# Engineering a minibinder against a YkgJ family cysteine cluster protein

The target is a YkgJ family cysteine cluster protein.

Target sequence: MEGFPVADEAPEAKGILCFRCGVCCMKYSPRVTTIEAEHIAESLGISLETFLERYTDDSWFEPGYYLLDTQDGACVFLCESEDPRMKLCRIHSIRPQVCREWQAGLEKRECLEGLQKCWGLMVDVSGKLSGPEEKLHEFLLIFPWWGDNSVT

Starting binder: RRRLDEPLSTREANRLFKELKEDGVQSTEQGDEILIIIKNQTYLFSDESIEKLKDIYEQYYLNQ

Predicted starting complex, target first:
């Protein structure tokens, strides 16, 4: 079974680990510091200069950052996986701090979009994950921490 | 004209912040973009940047 860690050691609370639908990465591209760019470049086996030329678009408005490039509107590091409901990030283990701080949850529009588009699920009026029992079961088999349903 | 529930892309926001730094608010379109970020997209940016945007927005309306 290759591909997704179920959650790099799922957090103890709230089922907040991403189910990797890719919606956020298809809409937004992160910024990186120079130090982060150096680390990613090293992991990719290329120079910082090559990394900046190939994978960044522009300076970010905050000093000390570069904006990662996009392909077809999506982050340049987003890739398809064998499961069409999920995407991969080529640099997930060394992803930028802004990506590490991004918290998935039932309150995020992008997560609601991913639930509907990829899994046929929704959030009910009480803020709980809901949908057809079979689809919910399949989803929770892979991402059991989302079964807590808490929006709080 | 952009709808208020239509989010900015990261590139659009980067351009907006750079424009605001150079010249402040120069159009109602920029004002709408600031409002979209403040209302709907705070989670994409640092708290410092959002506070600066709120200050810019408030000053723009106070000075009009």

All structures and binding changes here come from computation on predicted interfaces, and none is measured.

## The binder's helices and the target's aromatic residues

Mutant 1 changes threonine 10 to tryptophan, phenylalanine 45 to tyrosine and serine 49 to leucine. In the starting binder, the initial reference, Thr10 hydrogen-bonds to the target's Ser29 backbone and touches Trp60. Phe45 rests on target Trp60 and Phe61, while Ser49 touches Phe61 and hydrogen-bonds to Glu62. For these edits, predicted binding to the target is far lower. The mutant cannot be placed reliably; crowding is plausible, since all three side chains grow.

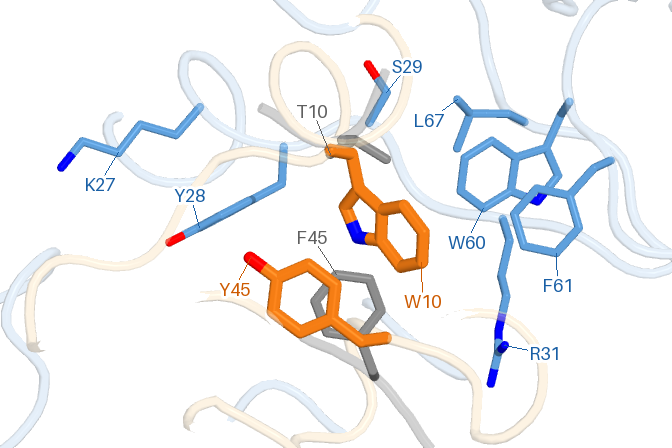
Threonine 10 to tryptophan and phenylalanine 45 to tyrosine, with old side chains gray, new ones orange and target residues, including Ser29, Trp60 and Phe61, blue. Throughout, dashed lines are the polar contacts of just the one model drawn; only those that persist from model to model count as bonds in the text.

Mutant 2 changes arginine 11 to lysine and leucine 44 to glutamine. Arg11 forms a salt bridge with target Asp57, and Leu44 lies against target Tyr28 and Trp102, its backbone hydrogen-bonded to Arg31. For the binder carrying both, modelled association is strongly disfavored relative to the reference. Its position is uncertain, but a polar amide may suit those aromatic rings poorly.

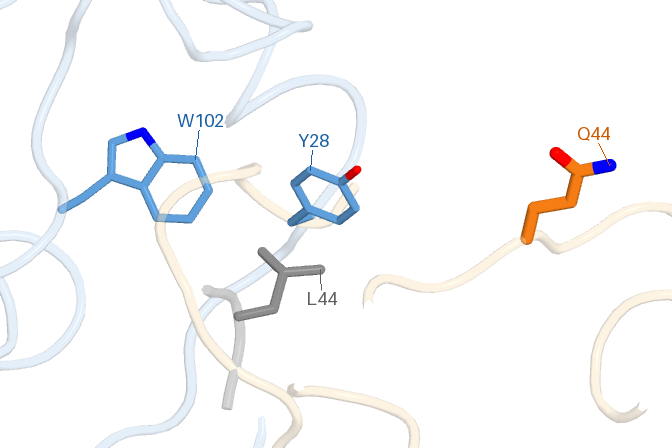
Leucine 44 to glutamine, overlaid on the reference pose beside target Tyr28 and Trp102.

Mutant 3 changes serine 9 to threonine and phenylalanine 17 to leucine. Ser9 only grazes target Lys27, whereas Phe17, in the first helix, meets target Phe61. Computed affinity decreases sharply relative to the reference. No dependable complex emerges. Losing the contact between aromatic rings is the likelier cause, although neither edit is isolated.

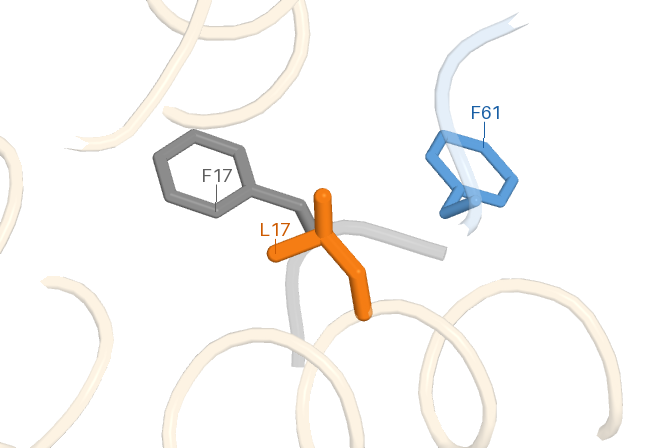
Phenylalanine 17 to leucine beside target Phe61.

Mutant 4 changes threonine 10 to arginine, glutamine 41 to asparagine and serine 49 to valine. Thr10 and Ser49 hydrogen-bond to target Ser29 and Glu62 respectively, and Gln41, in the second helix, brushes target Tyr28. Together, the edits push predicted binding far downward. The new contacts are unknown, but removing two hydrogen-bonding hydroxyls could be costly.

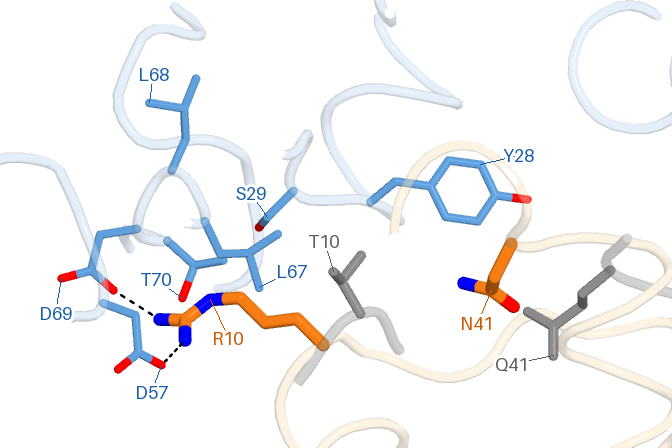
Threonine 10 to arginine and glutamine 41 to asparagine, with target Tyr28, Ser29 and Leu67.

## Around the target's Asp57 strand

Mutant 5 changes arginine 11 to histidine and glutamine 41 to methionine, replacing the salt-bridge partner of target Asp57 and a marginal neighbor of target Tyr28. Set against the reference, this variant is predicted to be a stronger binder, and it becomes the new reference.

His11 hydrogen-bonds to target Asp57 and the Leu68 backbone, and nestles against Asp57, Leu67, Asp69 and Thr70. Binder Asn14 gains contact with Leu67, while Thr10 loses Trp60. Met41 remains peripheral, so the compact ring's fit may explain the gain, though the edits are not separated.

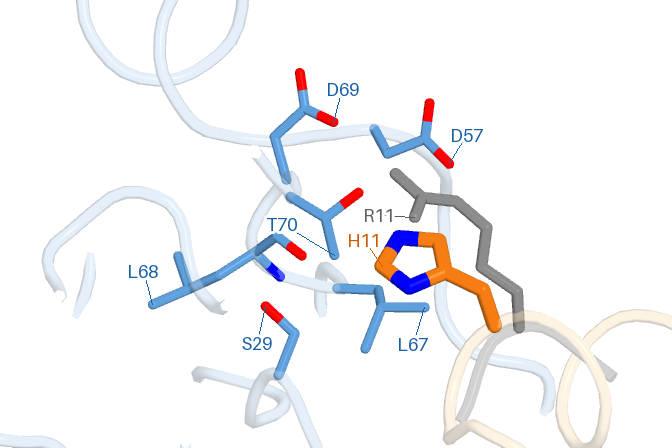
Arginine 11 to histidine among target Asp57, Leu67, Leu68, Asp69 and Thr70.

Mutant 6 changes lysine 18 to arginine. This first-helix lysine forms a salt bridge with target Asp58, hydrogen-bonds to the side chain and backbone of Ser59, and leans on Phe61. Under this edit, predicted affinity moves downward. Arg18 keeps only the bond to the Ser59 backbone. Since the charge is unchanged, the broader guanidinium group probably fits less well than lysine's small amino group.

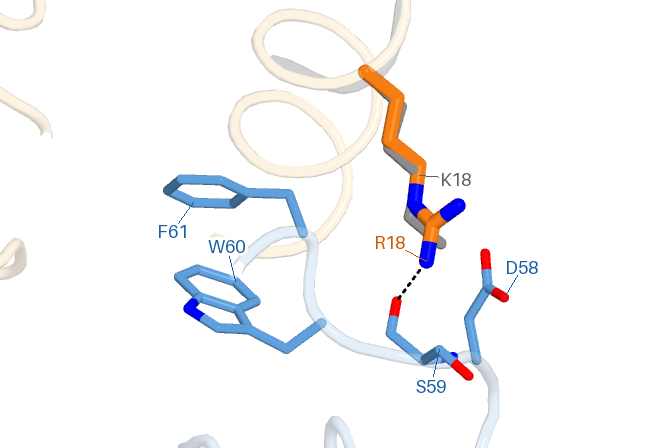
Lysine 18 to arginine beside target Asp58, Ser59 and Phe61.

Mutant 7 changes threonine 10 to arginine, histidine 11 to arginine and asparagine 14 to alanine. Thr10 now contacts target Tyr28 and Ser29, and His11 engages the Asp57 patch. Asn14 hydrogen-bonds to the target backbone at Ser59 and Phe61 and touches Trp60 and Leu67. For this combination, expected binding is much lower. No trustworthy arrangement is found, perhaps because several neighboring hydrogen bonds are disturbed at once.

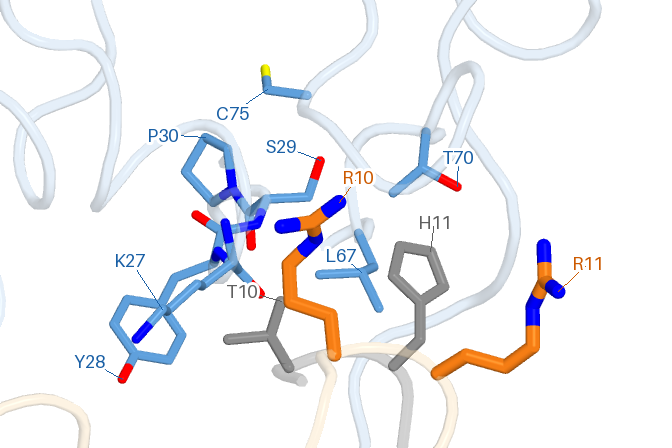
Threonine 10 and histidine 11 to arginine, overlaid on the reference pose near target Tyr28, Ser29 and Leu67.

## The target's Tyr28 and Glu62 loops

Mutant 8 changes leucine 44 to aspartate, where the second helix meets target Tyr28 and Trp102. For the binder carrying it, predicted association is heavily disfavored relative to the reference. Although the complex is unresolved, this single edit suggests a need for hydrophobic bulk: a carboxylate is costly to strip of water between aromatic rings. The glutamine in mutant 2 fits that reading.

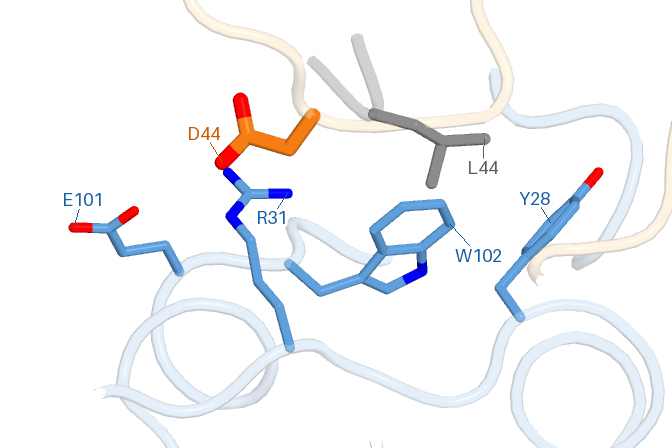
Leucine 44 to aspartate, overlaid on the reference pose near target Tyr28, Arg31 and Trp102.

Mutant 9 changes serine 46 to glutamine in a binder loop, where the serine hydrogen-bonds to target Glu62. Computed affinity decreases greatly relative to the reference, and the binder has no reliable placement. Glutamine can also donate a hydrogen bond, so its extra length is the likely difficulty.

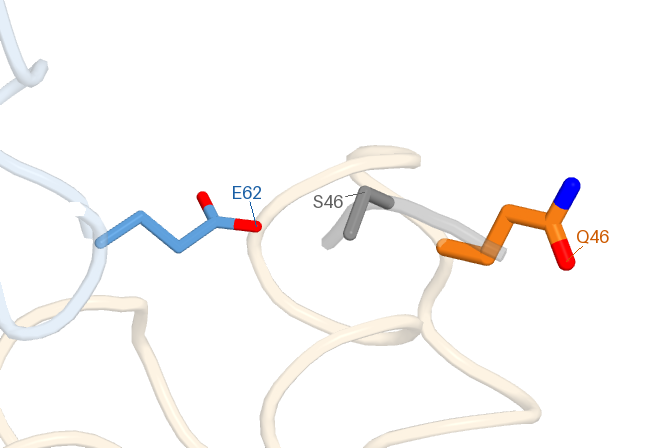
Serine 46 to glutamine, overlaid on the reference pose beside target Glu62.

Mutant 10 changes proline 7 to methionine and threonine 10 to serine. Both original residues touch target Tyr28, and Thr10 also bonds to the Ser29 backbone. The pair pushes modelled binding steeply downward, leaving the contacts uncertain. Serine keeps the hydroxyl, so threonine's methyl group may matter, but Met7 could equally be responsible.

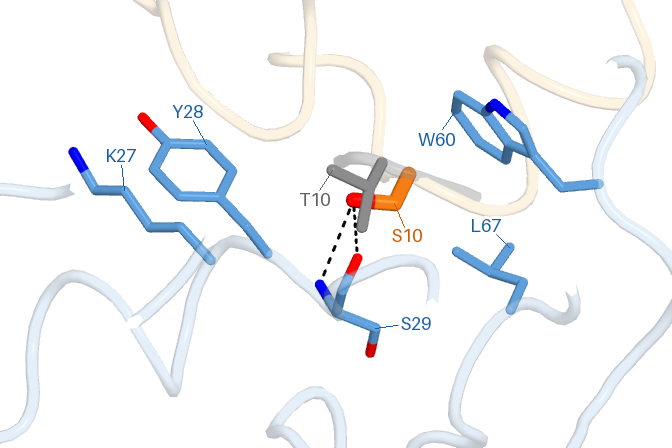
Threonine 10 to serine near target Lys27, Tyr28 and Ser29.

Mutant 11 changes proline 7 to serine, in the loop before the first helix, where proline rests on target Tyr28. Set against the reference, this variant is a stronger binder in the prediction, and the edit is carried forward. Ser7 keeps the contact with Tyr28 and adds a hydrogen bond to it. That bond probably supplies the gain, as serine offers donor groups that proline lacks.

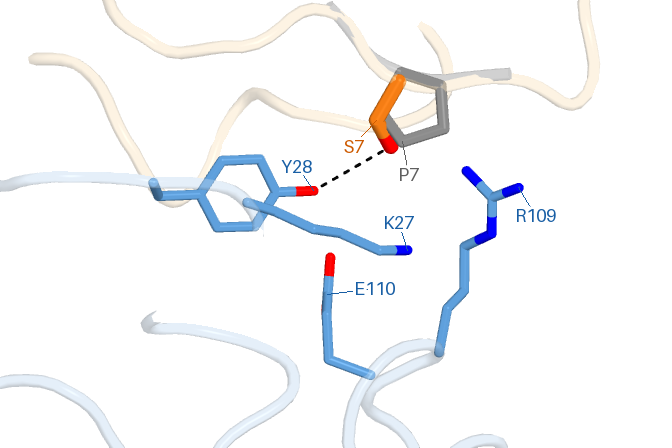
Proline 7 to serine near target Tyr28, Arg109 and Glu110.

Mutant 12 changes threonine 10 to arginine and histidine 11 to arginine. Thr10 contacts target Tyr28 and Ser29, while His11 now hydrogen-bonds to target Ser29 and Asp57 and touches Leu67 and Asp69. Under these edits, predicted affinity moves far downward, with no credible docking even though binder Asn14 is intact. The starting binder accommodates Arg11, which casts more suspicion on the bulk of Arg10.

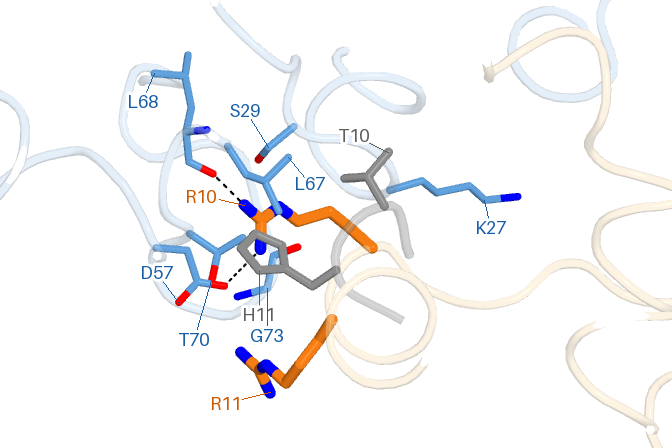
Threonine 10 and histidine 11 to arginine near target Ser29, Asp57 and Leu67.

## The Arg109 helix and the Phe61 patch

Mutant 13 changes glutamate 6 to arginine and asparagine 14 to valine. Glu6 scarcely reaches target Arg109, whereas Asn14 bonds to the target backbone at Ser59 and Phe61. For this pair, computed binding is far lower. The geometry is uncertain, but valine's side chain cannot make those bonds, and Arg6 may repel Arg109.

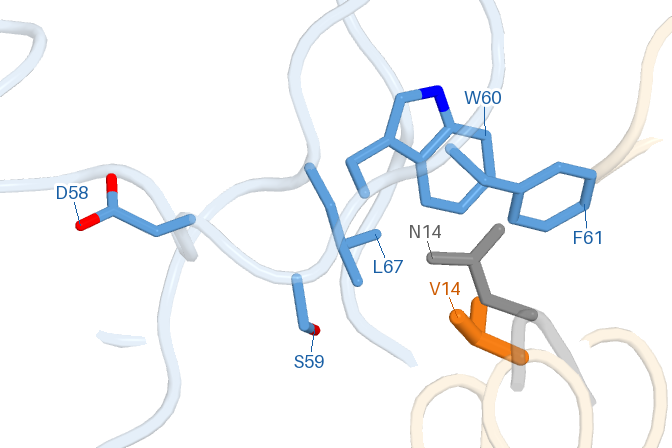
Asparagine 14 to valine near target Ser59, Trp60, Phe61 and Leu67.

Mutant 14 changes glutamate 6 to arginine, near target Arg109, and threonine 10 to arginine, against target Tyr28 and Ser29. For the binder carrying both, predicted association is strongly disfavored relative to the reference. Like every mutant containing Arg10, it lacks a convincing bound structure, which suggests a cramped site, although that edit never appears alone.

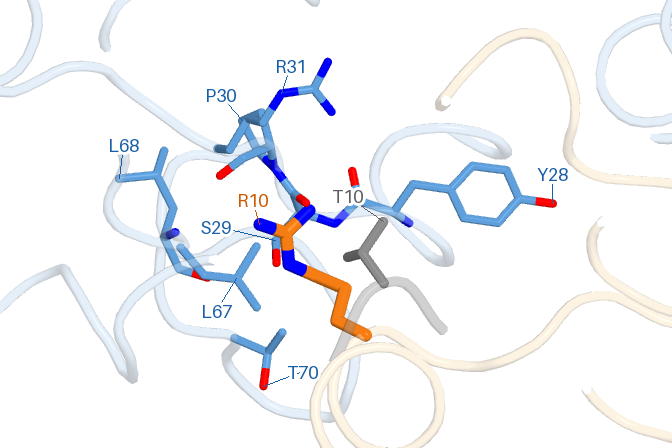
Threonine 10 to arginine, overlaid on the reference pose near target Tyr28, Ser29 and Leu67.

Mutant 15 changes aspartate 5 to serine, glutamate 6 to proline and serine 49 to aspartate. The Asp5 backbone hydrogen-bonds to target Arg109, with Glu6 nearby, and Ser49, in the third helix, contacts target Phe61 and Glu62. Expected affinity decreases sharply relative to the reference. No contacts can be assigned, but Asp49 may repel Glu62, and proline may distort the binder's loop.

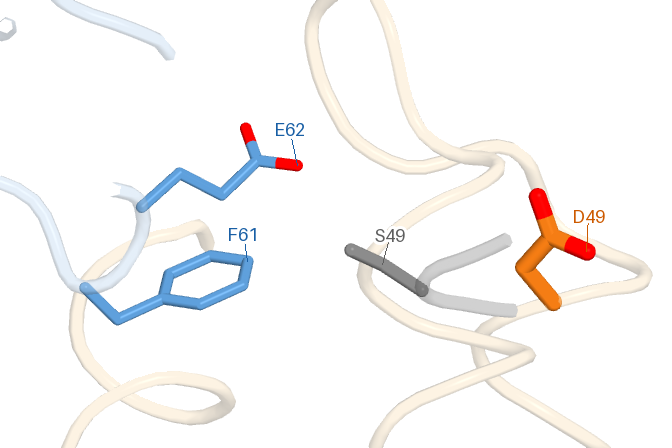
Serine 49 to aspartate, overlaid on the reference pose beside target Phe61 and Glu62.

Mutant 16 changes phenylalanine 17 to arginine and serine 49 to valine. Both original residues adjoin target Phe61, and Ser49 also bonds to Glu62. The edits push predicted binding far downward. The binder finds no clear position, plausibly because it gives up both an aromatic contact and a hydroxyl.

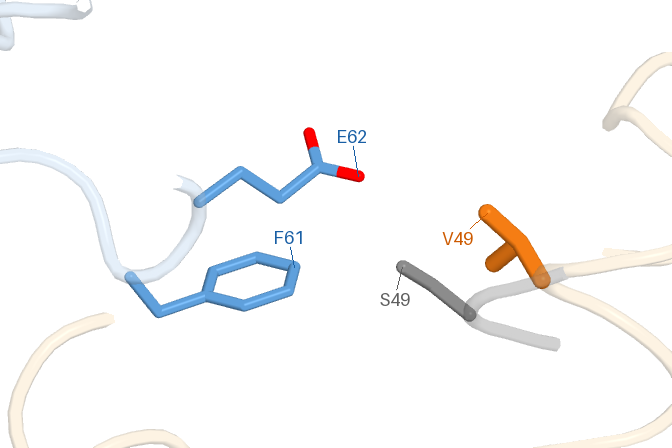
Serine 49 to valine, overlaid on the reference pose beside target Phe61 and Glu62.

Mutant 17 changes glutamate 6 to tyrosine, histidine 11 to glutamine and tyrosine 43 to serine. Glu6 skims target Arg109, and His11 bonds to target Ser29 and Asp57. Tyr43 lies against target Trp102 and Lys108 and hydrogen-bonds to Glu110. Set against the reference, this variant is predicted to bind more strongly, and all three edits are kept.

Tyr6 lies along target Arg109 and Glu110 and hydrogen-bonds to Glu113. Gln11 touches target Leu67 and Thr70 without histidine's hydrogen bonds, Ser43 hardly reaches Trp102, and binder Asp5 loses its bond to Arg109. The new tyrosine may outweigh these losses, but the contacts alone do not settle why the combination improves.

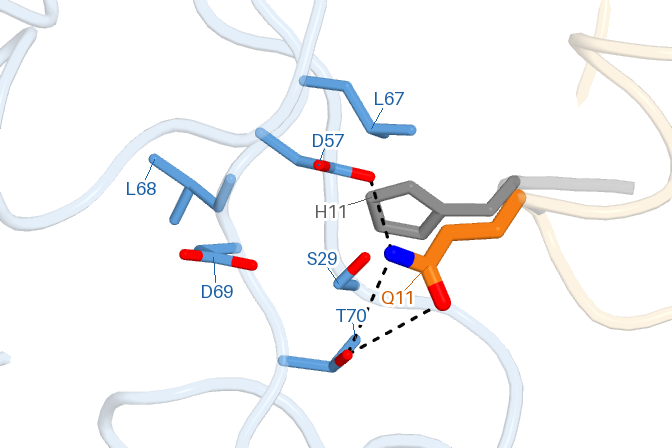
Histidine 11 to glutamine near target Asp57, Leu67 and Thr70.

## The interface as a whole

Mutant 17 is the best design overall, with far stronger predicted binding than the start. It carries Tyr6, Ser7, Gln11, Met41 and Ser43.

Final binder: RRRLDYSLSTQEANRLFKELKEDGVQSTEQGDEILIIIKNMTSLFSDESIEKLKDIYEQYYLNQ

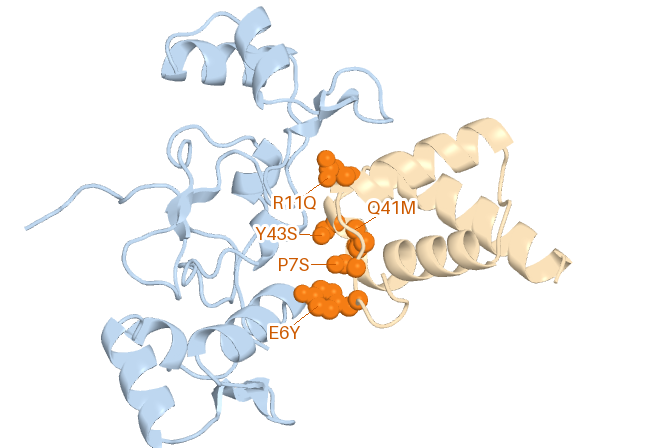
The final complex, with the target pale blue, the binder pale orange and side chains that differ from the start as orange spheres.

The predictions favor hydrophobic side chains against the target's aromatic residues: binder Phe17 on Phe61, Phe45 on Trp60 and Phe61, and Leu44 on Tyr28 and Trp102. Around these they favor polar groups of the proper length: binder Thr10 for Ser29, Asn14 for the Ser59 and Phe61 backbone, Lys18 for Asp58 and Ser59, and Ser46 and Ser49 for Glu62.

Predicted gains come with a small hydrogen-bonding residue at binder position 7 and, within combined edits, tyrosine at 6 and histidine or glutamine at 11. Single edits argue against arginine at 18, aspartate at 44 and glutamine at 46. Less directly, the combined mutants favor leaving Thr10, Asn14, Phe17, Phe45 and Ser49 unchanged, and especially keeping bulky side chains out of position 10.